A binder for this site on isopentenyl-diphosphate Delta-isomerase from Cellulomonas had to cover a surface of mixed chemistry. Valines, alanines, a leucine and a methionine offered nonpolar carbon to bury, but among them lay charged and polar groups that are costly to strip of water. No measurement was made in a lab; the structures, and the effect of every mutation, were computed.

Target sequence: MAETDLVELVDEQGTPTGQTQVGAAHRAPGLLHRAFSVVVVDDAGRMLLQQRADAKLRFPGLWTNACCGHPAPGADLAASAARRVREELGVDLVDAHEVGTFRYRALDAGSGHVETEYDHVVVGRLAGGLVPDPAEVGATRWVTAEEAHALVDAGVTTPWFVDVLRVVAPRATAGAVDAV

Starting binder sequence: MMTAKERRKLIYELFFLEIDLLFVKRELEREEKKGGEDSKEEIAFLKEEIERLEERIREIEERLERNR

Structure prediction before any mutation:
Amino acid sequence: MAETDLVELVDEQGTPTGQTQVGAAHRAPGLLHRAFSVVVVDDAGRMLLQQRADAKLRFPGLWTNACCGHPAPGADLAASAARRVREELGVDLVDAHEVGTFRYRALDAGSGHVETEYDHVVVGRLAGGLVPDPAEVGATRWVTAEEAHALVDAGVTTPWFVDVLRVVAPRATAGAVDAV
Amino acid sequence: MMTAKERRKLIYELFFLEIDLLFVKRELEREEKKGGEDSKEEIAFLKEEIERLEERIREIEERLERNR
């Protein structure tokens, strides 16, 4: 997304309060805005990670979930996630659904910008092979749960990645398994 | 015969349980390093949670294997 694109401002409950440009929302001290984080799991039970390209303005070079982005004000969340996955990874996101939300605030020391987001975690799968955009994505990796945790422990992930893992994890014990 | 959708649901559940298990194991490790009387009940609880998660993981792995 371009720095002049619009994002939806929200209160702490995720209720829309306005809109502003992406760039304005990220200048310190940060404005709370709607975002999404996409988690992709394949048929082998591995999670897709991306390493953010070195050219990224914010949090360059860090490992994170498949894709992140900002829906335009009022836009459908799943459609916005699919569009961003196509832009960054060159592939269709299918069966996308929201599994939870979290809020976070993180300073990027390199840019002096602040992420302050009401983040929707979206889980889905890919229909096709990856064609990453090298301006956005420096590398990709399919990882096990253990490998994902090891990267968090090594301090090489984005500040929000561990929160994404916590959002997907609590639902594992909620017991819909009996339906299968 | 398990459908592709049903199989994917189990694969997602398995991955999420594995994430959960790793969080619980880390919490257990932290509690064991603390020690003391207050930690005894928490350690016992976390060990029971690990056993429950491992049992669920095994059950799902067996179902996925039967329906390869």

The binder, a 68-residue miniprotein, met the target through its first helix. Each mutant was made from, and compared with, the best design so far, called the working design.

## Mutant 1: positions 11 and 16

When introduced into this binder, Ile11 to Ala and Phe16 to Asn were predicted to impair binding severely. In the first helix, Ile11 had rested against the target's Asp43, and Phe16 against its Val123 and Val168. The mutant could not be placed reliably on the target. Both mutations removed nonpolar bulk, a plausible cause, though their shares could not be separated. The starting design was retained.

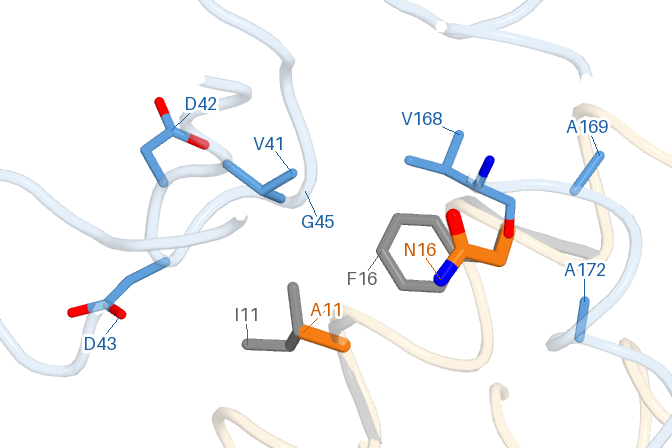
Ile11 to Ala and Phe16 to Asn, overlaid on the earlier pose near the target's Asp43 and Val168, with old side chains gray, new ones orange and target residues blue. These views use one predicted model apiece and draw its polar contacts as dashes; the text goes by what most predictions agree on, which may be fewer bonds.

## Mutant 2: positions 15 and 56

Our calculations indicated that Phe15 to His with Arg56 to Asn strongly disfavored complex formation. Phe15 had lain against the target's Met47, Thr144 and Ala145, while Arg56, in the binder's second helix, made no lasting contact. Again no trustworthy pose emerged. Histidine's polar ring may have suited this largely nonpolar patch poorly, although an effect of Asn56 remained possible. Neither mutation was kept.

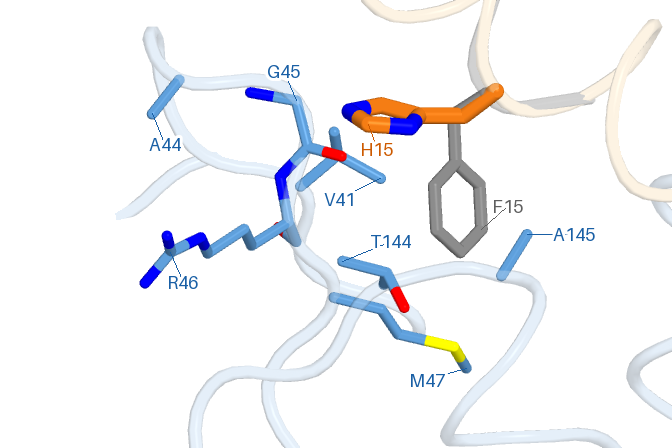
Phe15 to His, overlaid on the earlier pose near the target's Met47, Thr144 and Ala145.

## Mutant 3: position 26

With Arg26 to Ser, the complex was predicted to form more readily. Arg26 had packed and hydrogen-bonded against the target's His149 and formed a salt bridge with Asp153. Serine preserved only the hydrogen bond, while the binder's Phe16 traded Val123 for Ala169. Exposed salt bridges often contribute little, and a short side chain may have reached His149 with less loss of freedom. This became the working design.

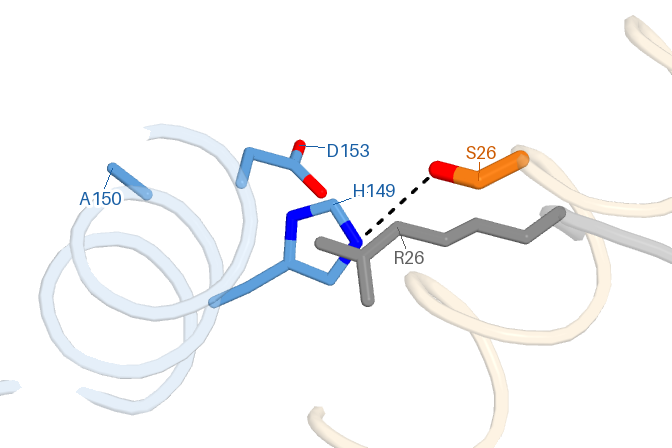
Arg26 to Ser beside the target's His149 and Asp153.

## Mutant 4: positions 8 and 15

The predicted effect on affinity of Arg8 to Gln with Phe15 to Tyr was highly detrimental. Gln8 lost arginine's packing on the target's Asp43, but removed a like charge near Arg125 and hydrogen-bonded to the Val41 backbone. Tyr15 held the old ring's contacts and added others, including backbone hydrogen bonds to Val143 and Thr144. These apparent gains did not explain the result, a reminder that extra contacts need not improve a design. The pair was discarded.

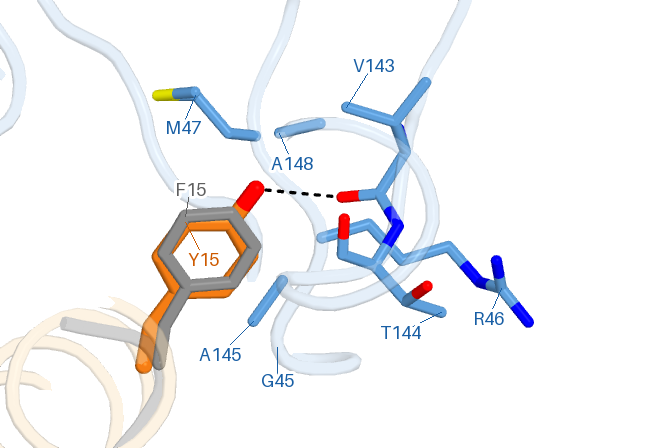
Phe15 to Tyr among the target's Met47, Val143, Thr144 and Ala145.

## Mutant 5: position 24

Val24 to Thr was expected to improve binding. Valine, in the first helix, had only grazed the target's Arg171, and threonine had no persistent partner, so the contacts offered no explanation. A polar group of similar size may simply have suited an exposed position. Thr24 joined Ser26 in the working design.

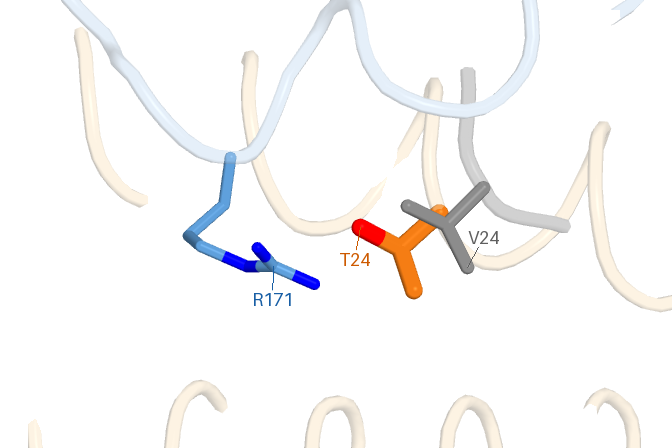
Val24 to Thr near the target's Arg171.

## Mutant 6: position 23

Swapped into the working design, Phe23 to Leu impaired predicted binding. The ring had spanned the target's His149, Val152 and Leu165, whereas leucine touched only Arg166. The binder shifted, and its Phe16 left Ala169. Leucine was probably too small to fill the same space, and Phe23 stayed.

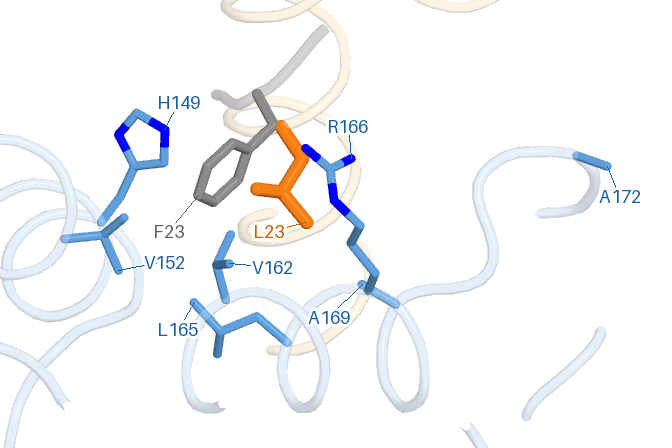
Phe23 to Leu near the target's His149, Val152, Leu165 and Arg166.

## Mutant 7: positions 1 and 12

Introduced together, Met1 to Ser and Tyr12 to Phe were predicted to improve binding. Position 1, at the binder's tip, had no stable contact either way. Phe12 kept tyrosine's packing on the target's Val41, Val123 and Val168 and added Ala172. Removing a hydroxyl from such nonpolar surroundings was the likelier source of the gain, though it was not tested alone. Both mutations were carried forward.

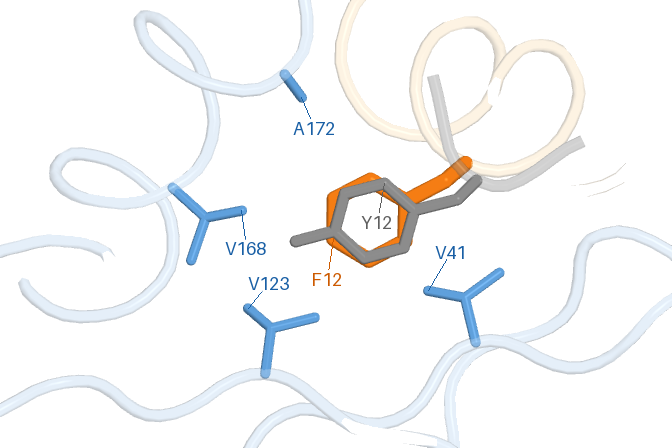
Tyr12 to Phe against the target's Val41, Val123, Val168 and Ala172.

## Mutant 8: positions 13 and 15

The calculations indicated that Glu13 to Phe with Phe15 to Met strongly disfavored the complex. Position 13, in the first helix, exchanged the target's Ala172 for Pro170 and Val177. Met15 retained the ring's partners and added Gly45 and Arg46. However, the binder moved, pulling Phe12 off Val168 and Ala172, and Phe16 off Leu165. Either mutation could have disturbed this central packing, and neither was adopted.

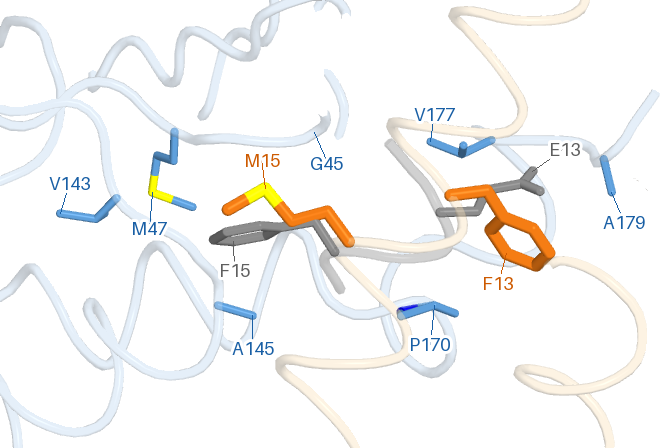
Glu13 to Phe and Phe15 to Met near the target's Met47, Ala145, Pro170 and Val177.

## Mutant 9: position 13

After Glu13 to Arg, the complex was predicted to form about as readily as before. Arginine replaced packing on the target's Ala172 with a salt bridge to Asp178. Meanwhile the binder's Phe12 gained Val39, but both it and Phe16 lost Ala172. The gains and losses may have cancelled, and the working design kept Glu13.

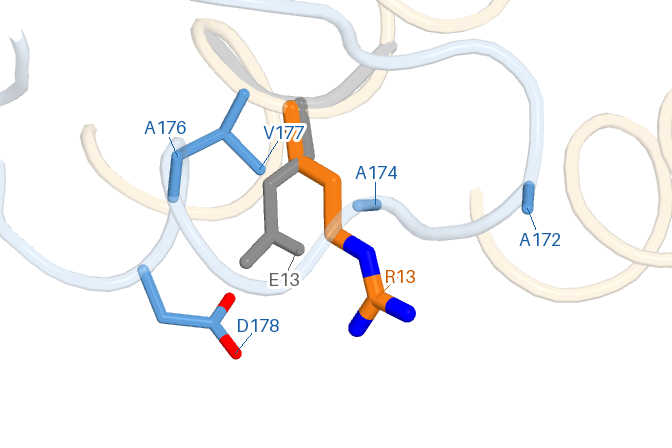
Glu13 to Arg near the target's Ala172 and Asp178.

## Mutant 10: positions 13 and 59

Essentially no effect on affinity was expected from Glu13 to Gln with Glu59 to Leu. Gln13 leaned on the target's Ala176 instead of Ala172, and position 59, in the second helix, stayed out of the interface. Negative charge seemed dispensable at both places, but the pair was not taken up.

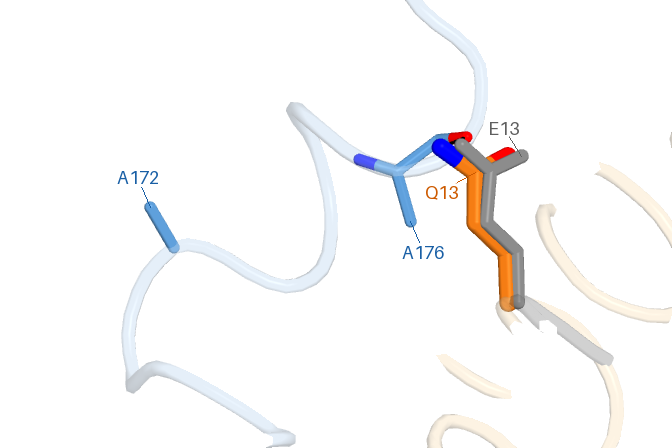
Glu13 to Gln beside the target's Ala172 and Ala176.

## Mutant 11: positions 15 and 59

Phe15 to Leu with Glu59 to Met was expected to weaken binding. Leu15 still met the target's Met47 and Ala145 and reached Val41 and Gly45, but lost Thr144, while the binder's Phe16 lost Ala172. Since position 59 had no steady partner and had just tolerated leucine, the missing ring was the more probable cause. The mutant was set aside.

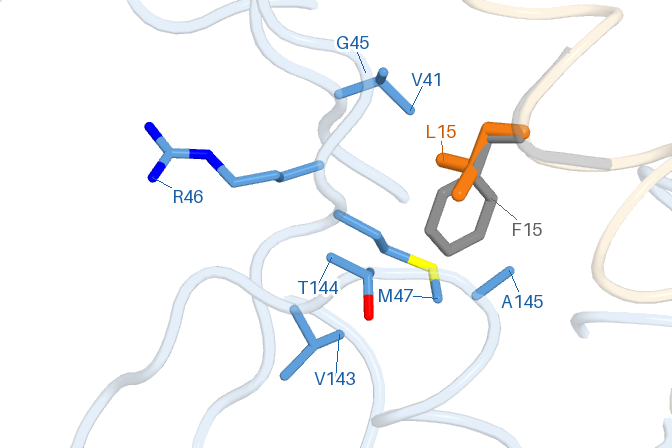
Phe15 to Leu among the target's Val41, Met47, Thr144 and Ala145.

## Mutant 12: positions 23 and 56

Placed in the working design, Phe23 to Leu and Arg56 to Glu greatly impaired predicted binding. Leu23 touched the target's His149 and Arg166 but gave up Val152 and Leu165. Farther along the helix, the binder's Phe12 lost Val168 and Ala172. Glu56 made no regular contact, so any effect of that charge reversal was presumably indirect. Both were dropped.

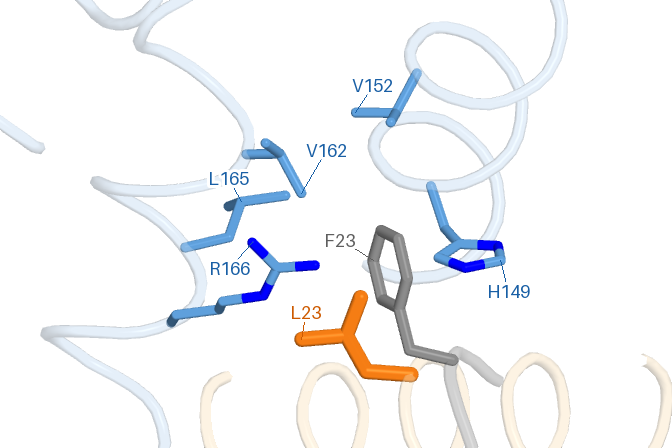
Phe23 to Leu near the target's His149, Val152, Leu165 and Arg166.

## Mutant 13: position 12

When introduced alone, Phe12 to Leu was predicted to impair binding. Leucine held the target's Val41 and Val123 but no longer reached Val168 or Ala172. The pose changed, with the binder's Arg8 gaining backbone hydrogen bonds to Val41 and Gly124 and Phe16 losing Leu165. An aromatic ring was apparently better at bridging the target's strands and neighboring helix, and Phe12 remained.

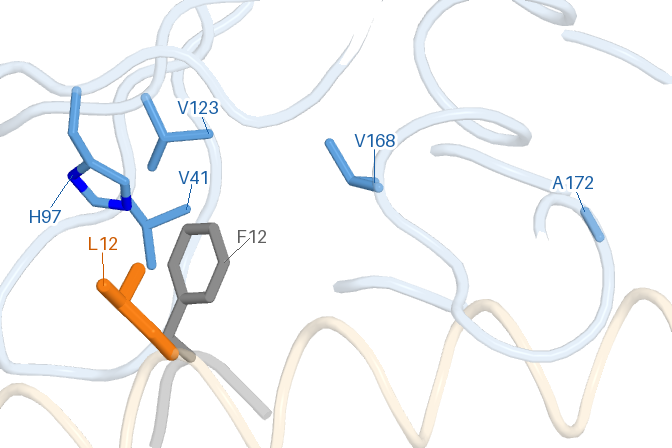
Phe12 to Leu among the target's Val41, Val123, Val168 and Ala172.

## Mutant 14: position 13

Our calculations indicated that Glu13 to Asp was roughly neutral toward complex formation. The shorter acid lost the target's Ala172 and found no replacement, suggesting that this contact had been worth little. The working design was unchanged.

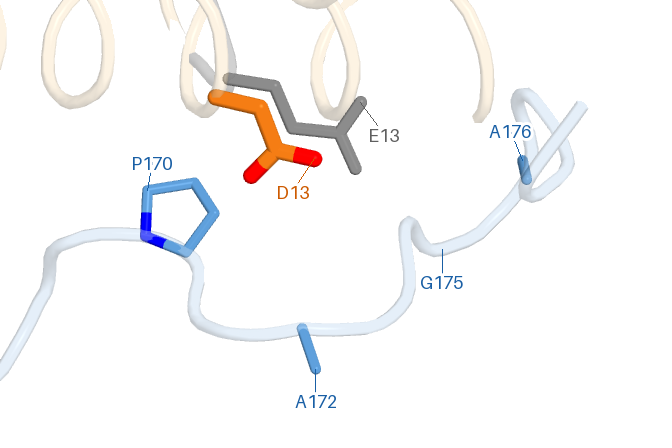
Glu13 to Asp near the target's Ala172 and Ala176.

## Mutant 15: position 23

With Phe23 to Leu alone, now alongside Ser1 and Phe12, the complex was predicted to form less readily. Leucine kept the target's His149 and Leu165 but traded Val152 for Arg166. The binder slid, drawing Phe12 away from Val168 and Ala172 and bringing its Arg30 near the like-charged Arg166. This again suggested that the ring steadied the whole helix, and the mutation was not kept. The loss was milder than in mutant 12, implying that Glu56 had added a penalty there.

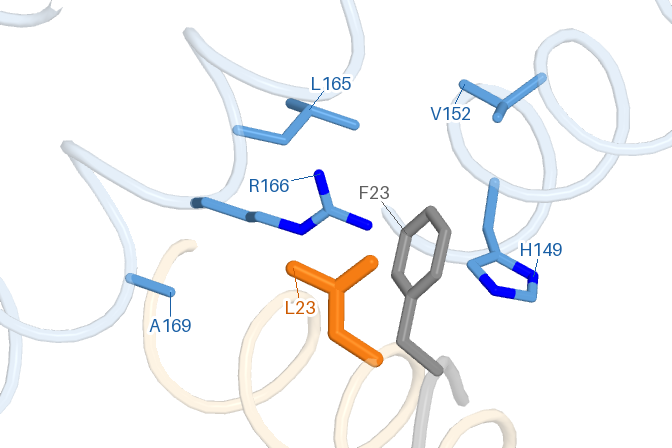
Phe23 to Leu beside the target's His149, Val152, Leu165 and Arg166.

## What the predictions favored

The best design overall was mutant 7, carrying Met1 to Ser, Tyr12 to Phe, Val24 to Thr and Arg26 to Ser. It had a confidently modelled interface and was predicted to bind far better than the starting design.

Final binder sequence: SMTAKERRKLIFELFFLEIDLLFTKSELEREEKKGGEDSKEEIAFLKEEIERLEERIREIEERLERNR

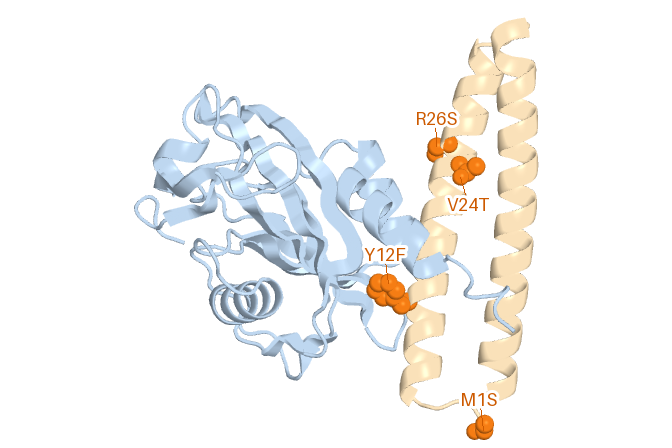
The whole final complex, with the target pale blue, the binder pale orange and side chains that differ from the start as orange spheres.

The predictions favored a row of phenylalanines on the binder's first helix. Phe12 covered the target's Val41, Val123, Val168 and Ala172; Phe15 lay on Met47, Thr144 and Ala145; Phe16 met a patch including Val39, Leu165 and Ala169; and Phe23 spanned His149, Val152 and Leu165. The evidence was cleanest at 12 and 23, since 15 and 16 were only changed in pairs. Binder residues Ile11, Leu17, Ile19 and Leu22 supplied flanking packing.

At the margins, the models preferred small polar residues: serine at binder position 26, hydrogen-bonded to the target's His149, and threonine at 24. Position 13 accepted polar side chains of either charge or none. The changes to avoid were shrinking the central rings or making them polar, even in exchange for new hydrogen bonds, and probably placing an acid at binder position 56.